Side-chain swaps in a minibinder against an Actinomycetota SET domain

The target was a SET domain from Actinomycetota.

Target sequence: MQVGWLTPQAEVRNAGLKGQGVYALARILAGQTVAAFGGHIVTADQLHELPGWQLERSLQVDHQLFLTTTELEDPADFINHSCQANCGFLGSNMLRSMKDIEIGEELSFDYAMSDSAPYDEFECHCGSPICRGQVQADAWKGPELQQQYAGYFSAYLQHQIDDETRHAH

Starting minibinder: MELSERYAGGGESFARSAAELLRLSEHPAEIFEDYVEMFREGSFPFSDRRARAELLRSLAEENGLEFSA

Modelled complex:
């Protein structure tokens, strides 16, 4: 069953040591929708029952809810993390370009824009000059990231950011 | 109108996932507002304008949300 969508202006390619990645086939102007994630929503308890390949392609969409694919070859799921991302969230399960993306450039989002549970933490090798070295579930709390990605956090996480800002003051 | 007749590629799965997300989310209105903005911006490329309006109307009705296109 087809579960997600990837813009025809991009395609999955071999990303070397990272495995697969998604790369632009044409210039993508800022503000374009580039991907939509589909599948089924599972709880955190159910997430831990999934095979590793499916867990790695799961997207947190609320505090205890994860959108997961049933398809090994859903191209939207191959979009990798970068600490200097060029795509951000629209509506919790879609990505839009944050800036112009040139032909051959890799599409990426920062997992801090959507992750608040520690289900997909790892040592980061994205190569960005501002690489954090680690992808961690509490990264969204950082004020620099909140400023860097203002308007691009998934809806549930933006709500949590706003709640914590009110309670800190 | 049947939503499956209006979507191609991943569109049918997206529509079902969006409905499930809004039903289960703690804050469905904020998510729905983003979908409305996507519709107005015309950047939702796997459905035509009428299919987008029908989806948004259906999602709003199912979840007790306001929608006027």
């Amino acid at each position: 069953m087809q579960v997600g969508w990837l813009t025809p202006q991009a395609e999955v390619r071999n990303a070397g040591l990272k495995g697969q990645g998604v790369y632009a086939l044409a210039r993508i102007l800022a503000g374009q929708t580039v991907a939509a994630f589909g599948g089924h929503i599972v709880t955190a308890d159910q997430l831990h029952e999934l095979p590793g390949w499916q867990l790695e392609r799961s997207l947190q969409v609320d505090h205890q809810l994860f959108l997961t694919t049933t398809e090994l070859e859903d191209p939207a799921d191959f979009i990798n993390h970068s600490c200097q991302a060029n795509c951000g969230f629209l509506g919790s399960n879609m990505l839009r370009s944050m800036k112009d993306i040139e032909i051959g450039e890799e599409l990426s989002f920062d997992y801090a824009m959507s992750d608040s549970a520690p289900y997909d933490e790892f040592e980061c090798h994205c190569g960005s000059p501002i690489c954090r070295g680690q992808v961690q579930a509490d990264a969204w709390k950082g004020p620099e990231l909140q400023q860097q990605y203002a308007g691009y956090f998934s809806a549930y996480l933006q709500h949590q950011i706003d709640d914590e800002t009110r309670h800190a003051h | 109108m049947e939503l499956s007749e209006r979507y191609a590629g991943g569109g049918e799965s997206f529509a079902r996932s969006a409905a499930e997300l809004l039903r289960l989310s703690e804050h469905p209105a904020e998510i729905f507002e983003d979908y409305v903005e996507m519709f107005r911006e015309g950047s939702f490329p796997f459905s035509d304008r009428r299919a987008r309006a029908e989806l948004l109307r259906s999602l709003a009705e199912e979840n007790g949300l306001e929608f006027s296109a």

No experimental measurements were used, and all structures and binding effects are computational predictions.

The starting sequence served as the first template, the best design so far against which a new one was compared. The first swap, L24I, replaced a leucine in the binder's first helix that rested on target Ile41. The variant was predicted to be far less able to bind the target. No reliable bound arrangement emerged. Isoleucine branches close to the backbone, and may have fitted this helical position poorly.

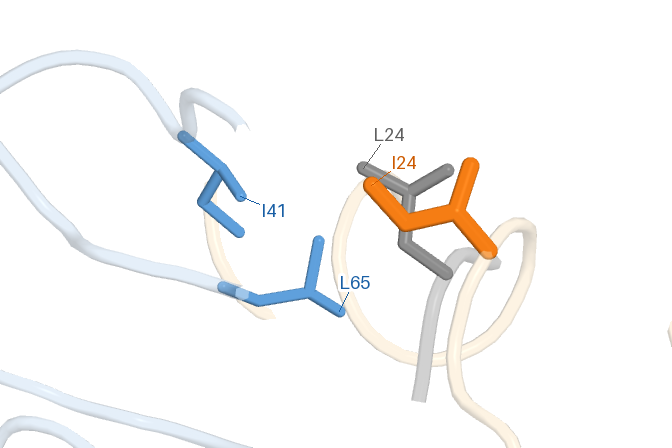
L24I near target Ile41 and Leu65, with the old side chain gray, the new one orange and target residues blue. Each close-up shows one of several predicted models, with close polar atoms joined by dashes; the text follows the consensus of the predictions, so the two can differ.

The next design combined E20D and L21A. Binder Glu20 had hydrogen-bonded to the backbone of target Ile41, and Leu21 had packed against target Ile41 and Val61. Predicted binding deteriorated sharply. The complex could not be modelled with confidence. Both swaps shortened side chains, perhaps leaving the target strands out of reach.

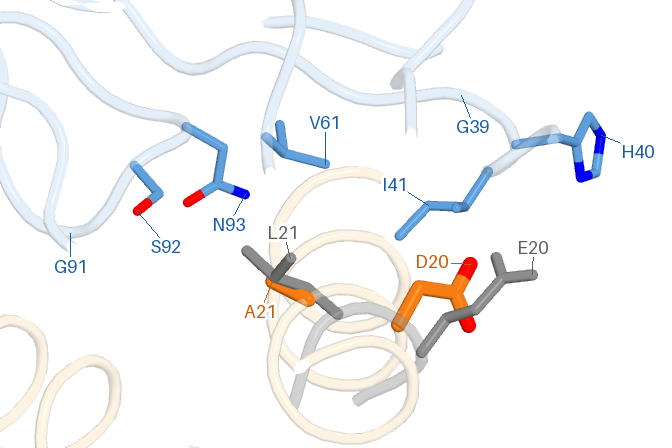
E20D and L21A laid onto the earlier design's pose, near target Ile41 and Val61.

M38A removed a second-helix methionine that lay against target Leu90 and Met94. This swap improved predicted affinity, and the design became the template. Ala38 only grazed target Thr33 and Leu90. Lost contacts do not explain a gain, although the methionine may have crowded the interface.

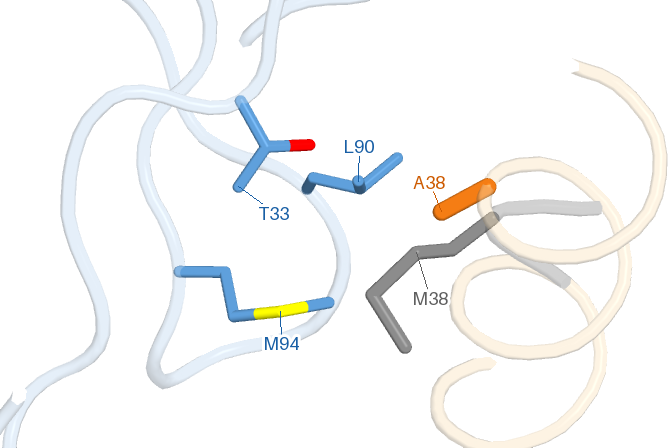
M38A beside target Thr33, Leu90 and Met94.

S13T, F14N and E37Q were made together. Binder Ser13 had hydrogen-bonded to the backbone of target Val3, Phe14 had covered target Ala36 and Met94, and Glu37 had formed a salt bridge with target Arg96. The model left this binder much less able to engage the target. It found no dependable pose. Losing the aromatic cover was one plausible cause, but no swap was tested alone.

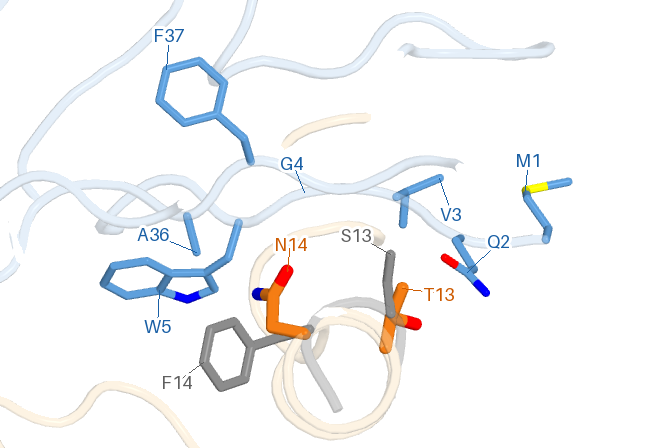
S13T and F14N near target Val3, Trp5 and Ala36.

H27Y altered the loop between the binder's helices, where histidine had packed against and hydrogen-bonded to target His159. Computed binding deteriorated severely. The binder's placement became uncertain, suggesting that the longer tyrosine could not reproduce the histidine's fit.

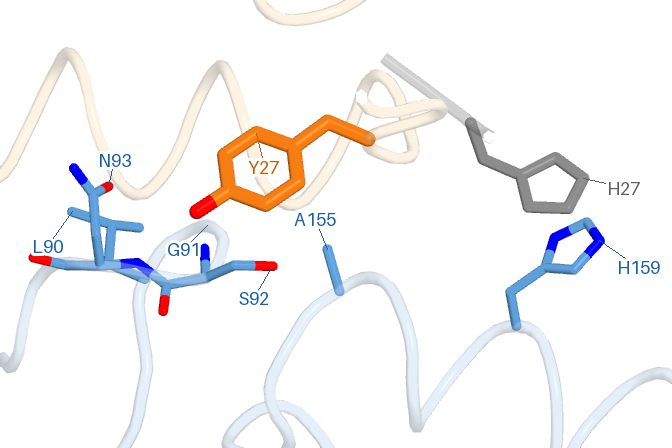
H27Y laid onto the earlier design's pose, near target Ala155 and His159.

S17A and L24R both changed the first helix, where Ser17 had hydrogen-bonded to the backbone of target Gly39 and Leu24 had touched target Ile41. The pair raised predicted affinity and entered the template. Ala17 packed against target Gly38, binder Ser13 gained a bond to the Gly39 backbone, and Arg24 spanned target Ile41 and Leu65. Arginine's long aliphatic stem probably suited this nonpolar patch, though either swap could have supplied the gain.

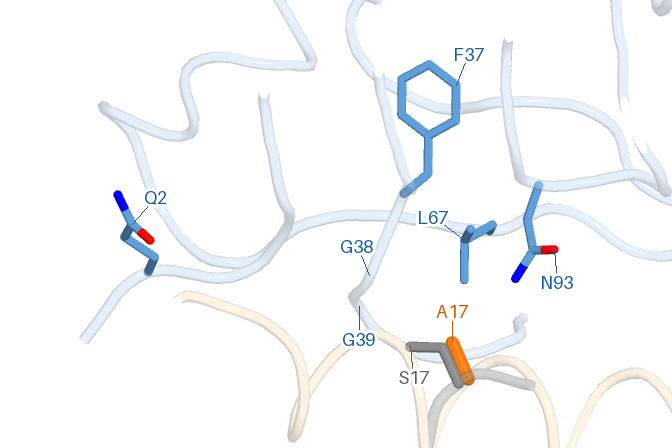
S17A facing target Gly38, Gly39 and Leu67.

Next came A17L, E26R and E37L. Binder Ala17 had touched target Gly38, Glu26 had held target Asp62 through its backbone despite their like charges, and Glu37 had paired with target Arg96. The variant was predicted to bind about as well as the template, which was retained. Leu17 reached target Gln2, Ile41 and Leu67, and Arg26 formed a salt bridge with Asp62. The Arg96 bridge and the bond from binder Ser13 to target Gly39 disappeared, so gains and losses may have cancelled.

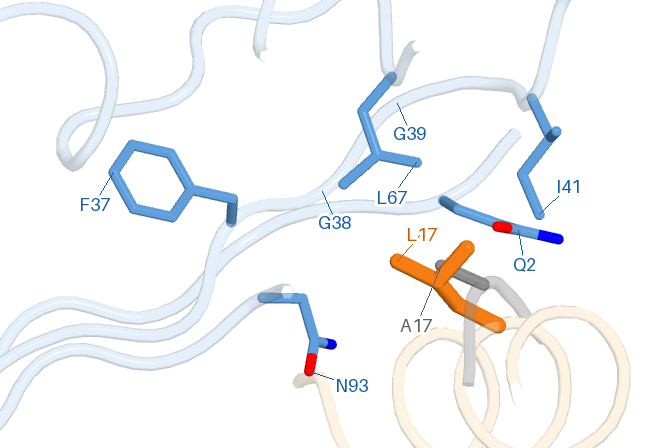
A17L among target Gln2, Gly38, Ile41 and Leu67.

I31W enlarged a second-helix residue that had only brushed target Gly91, Ser92 and Ala155. Modelled binding deteriorated. Trp31 packed against target Ala155 and Tyr156, so the added contact brought no benefit, possibly because the ring was too bulky for the space.

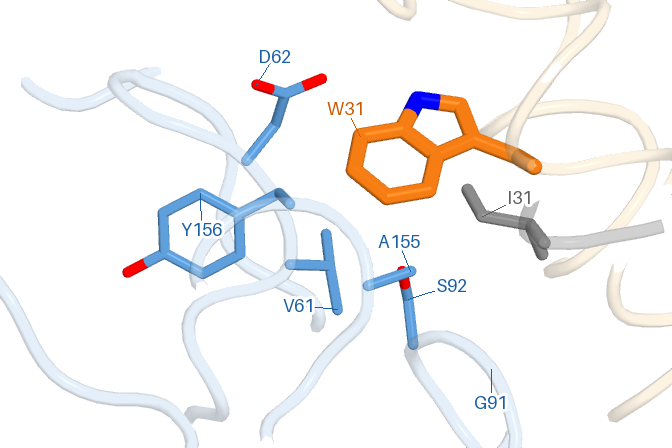
I31W near target Gly91, Ala155 and Tyr156.

S43N changed a binder loop residue that touched target Gln32 and bonded through its backbone to Thr33. It left predicted affinity essentially as it was, and was not kept. Asn43 added hydrogen bonds to target Gly31 and Thr33, but the Glu37 salt bridge to target Arg96 was lost. The new bonds may have been worth little more than those to water.

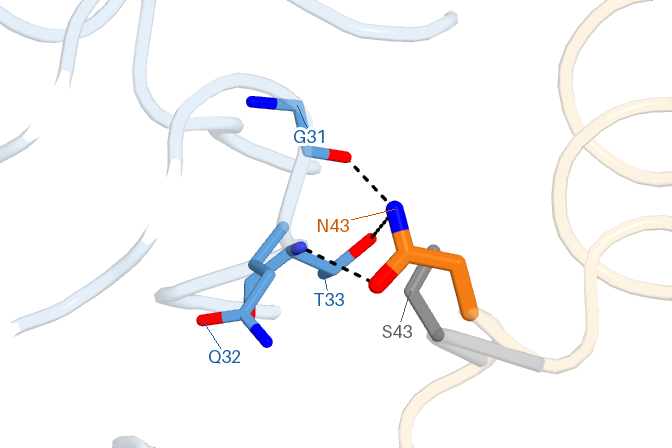
S43N beside target Gly31, Gln32 and Thr33.

Another design carried E12Y, A17Y and D34S. Binder Glu12 had no steady contact, Ala17 met target Gly38, and Asp34 lay on target Leu90 and Gly91, bonding to the latter's backbone. This binder was expected to be less able to bind. Tyr12 found no partner, Ser34 kept only Leu90, and Tyr17 added target Leu67. Binder Ser13 and Phe14 both lost contacts, hinting that the ring at 17 disturbed its neighbors.

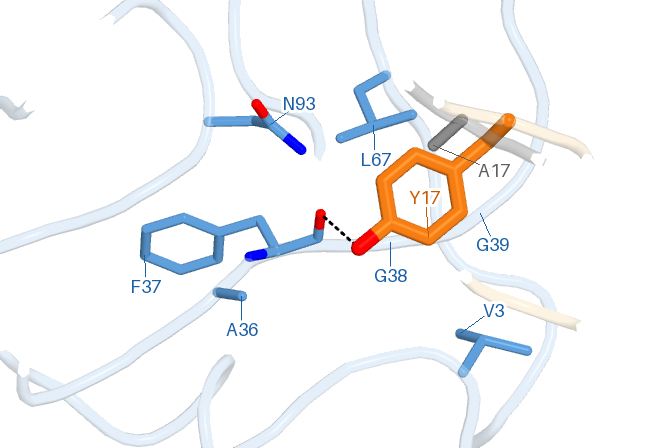
A17Y near target Gly38, Gly39 and Leu67.

R24N, E41Y and P45S followed. Binder Arg24 had covered target Ile41 and Leu65, Glu41 had scarcely reached target Gly31, and Pro45 had nestled against target Trp5, Ala36 and Met94. Predicted binding fell steeply. Asn24 retained only Leu65, Tyr41 made no lasting contact, and Ser45 merely skimmed Trp5. Stripping nonpolar packing from two separate sites was the likely cost.

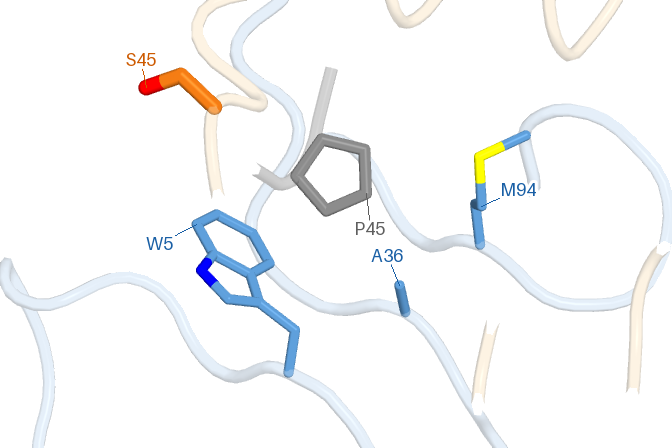
P45S near target Trp5, Ala36 and Met94.

S13A and E20I replaced binder residues that had hydrogen-bonded to the target backbone, Ser13 at Val3 and Gly39, and Glu20 at Ile41. The swaps weakened computed affinity. Ala13 touched target Gln2 and Ile20 still packed on Ile41, but those bonds were gone. The exposed backbone probably needed polar partners.

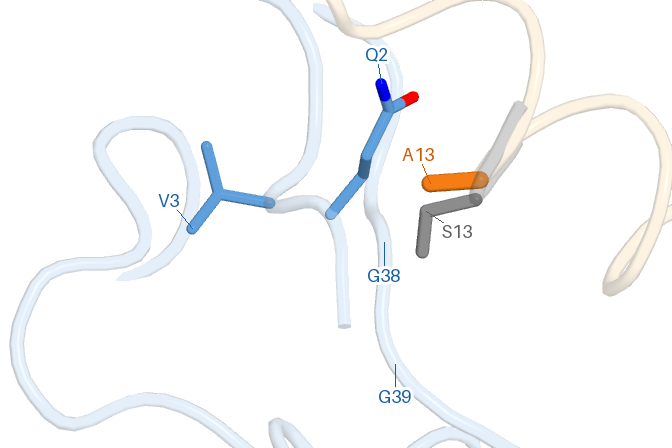
S13A near target Gln2, Val3 and Gly39.

A17V, A18V and R24N were then combined. Binder Ala17 had met target Gly38, Ala18 had lightly touched Asn93, and Arg24 had lain across Ile41 and Leu65. The variant was modelled as less able to bind. Val17 added target Leu67, Val18 gained nothing, and Asn24 again missed Ile41. The shorter reach at 24 could have contributed, as could two adjacent valines, which favor helices less than alanine does.

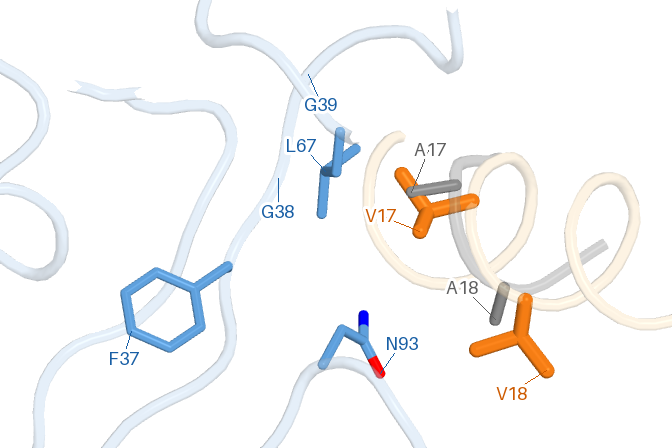
A17V and A18V near target Gly38, Leu67 and Asn93.

G11N, E30L and D34T came next. Binder Gly11 had no steady partner, Glu30 hydrogen-bonded to target His159, and Asp34 contacted target Leu90 and Gly91. Predicted binding improved, and all three swaps joined the template. Asn11 bonded to the backbone of target Val3, Leu30 packed against target Ala155 and His159, and Thr34 rested on Gly91. Binder Arg16 also engaged target Gln2 and His40, while the Glu37 salt bridge lapsed. The new backbone bond and the nonpolar cover on the target helix may both have helped.

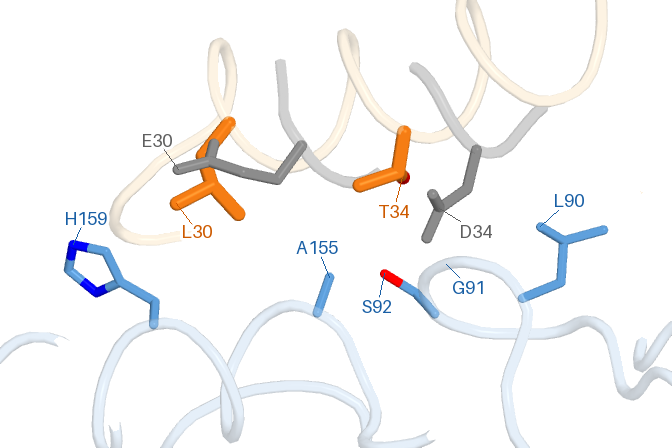
E30L and D34T near target Gly91, Ala155 and His159.

A17S and F46W altered binder Ala17, now against target Gly38 and Leu67, and Phe46, against target Trp5 and Ala36. Together they lowered predicted affinity. Trp46 kept the same partners, while Ser17 regained its bond to target Gly39 but lost Leu67, and binder Arg16 released target Gln2 and His40. This was consistent with a preference for alanine at 17, without isolating it.

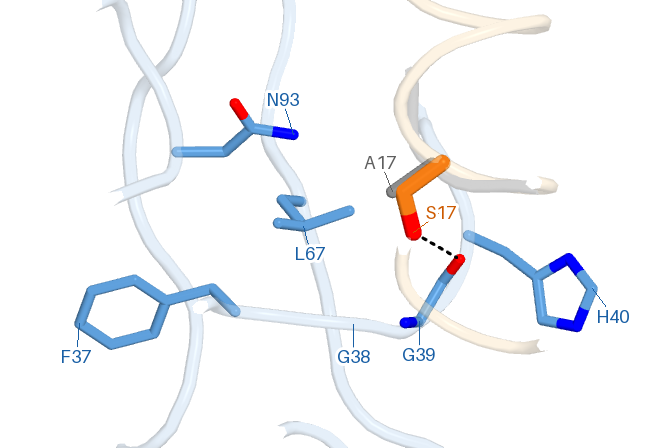
A17S beside target Gly38, Gly39 and Leu67.

S25D and F46Y changed binder Ser25, which hydrogen-bonded to target Asp62, and Phe46, which lay on target Trp5 and Ala36. The variant was predicted to be far less able to bind. The binder shifted, and neither new residue held a steady contact. Repulsion between Asp25 and Asp62 was a likely factor, though the tyrosine hydroxyl may also have interfered.

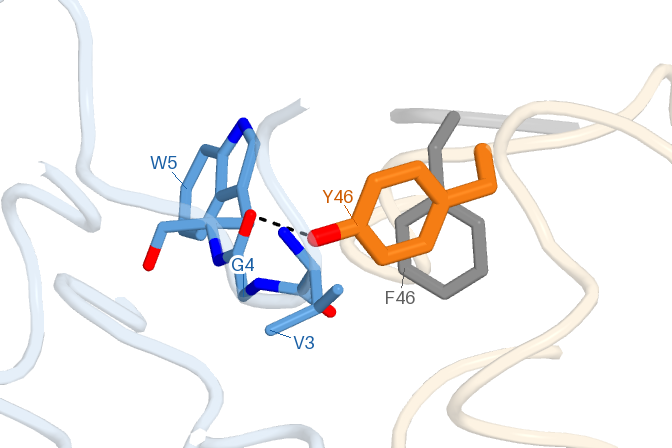
F46Y near target Val3, Gly4 and Trp5, with the old binder laid onto the new pose.

E26R, E41T and F46P were also combined. Binder Glu26 had adjoined target Asp62 and His63, Glu41 had grazed Leu90 and Arg96, and Phe46 had packed on Trp5 and Ala36. Expected binding deteriorated. Arg26 formed a salt bridge to Asp62 and a hydrogen bond to His63, but Thr41 and Pro46 had no stable partners. Losing the aromatic ring probably outweighed the better charge pairing.

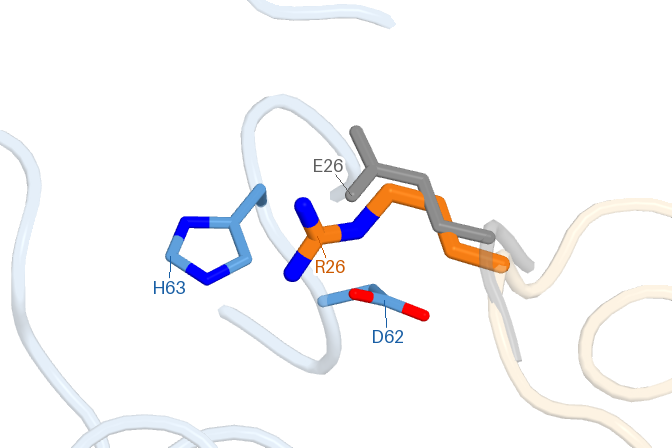
E26R beside target Asp62 and His63.

The best design overall carried G11N, S17A, L24R, E30L, D34T and M38A. It was predicted to bind far better than the starting sequence, with a confidently modelled interface.

Final minibinder: MELSERYAGGNESFARAAAELLRRSEHPALIFETYVEAFREGSFPFSDRRARAELLRSLAEENGLEFSA

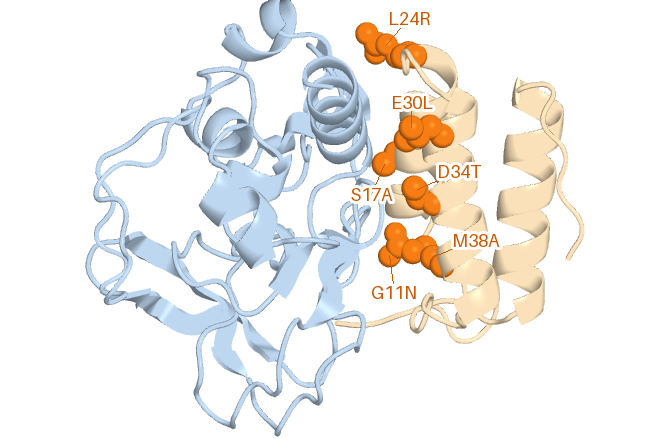
The final complex, with the target pale blue, the binder pale orange and side chains that differ from the start as orange spheres.

Taken together, the predictions favored polar partners for the target's exposed backbone, with binder Asn11 and Ser13 at target Val3 and Gly39, and Glu20 at Ile41. Alanine suited position 17, opposite target Gly38, although leucine was tolerated in one combination. Binder Leu21 and the long Arg24 covered target Val61, Ile41 and Leu65, while Phe14, Phe44, Pro45 and Phe46 covered the nonpolar surface of target Trp5, Ala36 and Met94. The favored design also placed Ser25 at target Asp62, His27 and Leu30 at His159, Thr34 at Gly91 and the small Ala38 near Leu90.

The clearest swaps to avoid, each tested alone, were isoleucine at binder position 24, tyrosine at 27 and tryptophan at 31. Designs that put an acid at 25, shortened Glu20, Leu21 or Arg24, or replaced Ser13, Phe14, Pro45 or Phe46 were also predicted to bind less well, though always with other swaps present. Extra contacts and salt bridges did not reliably improve predicted binding.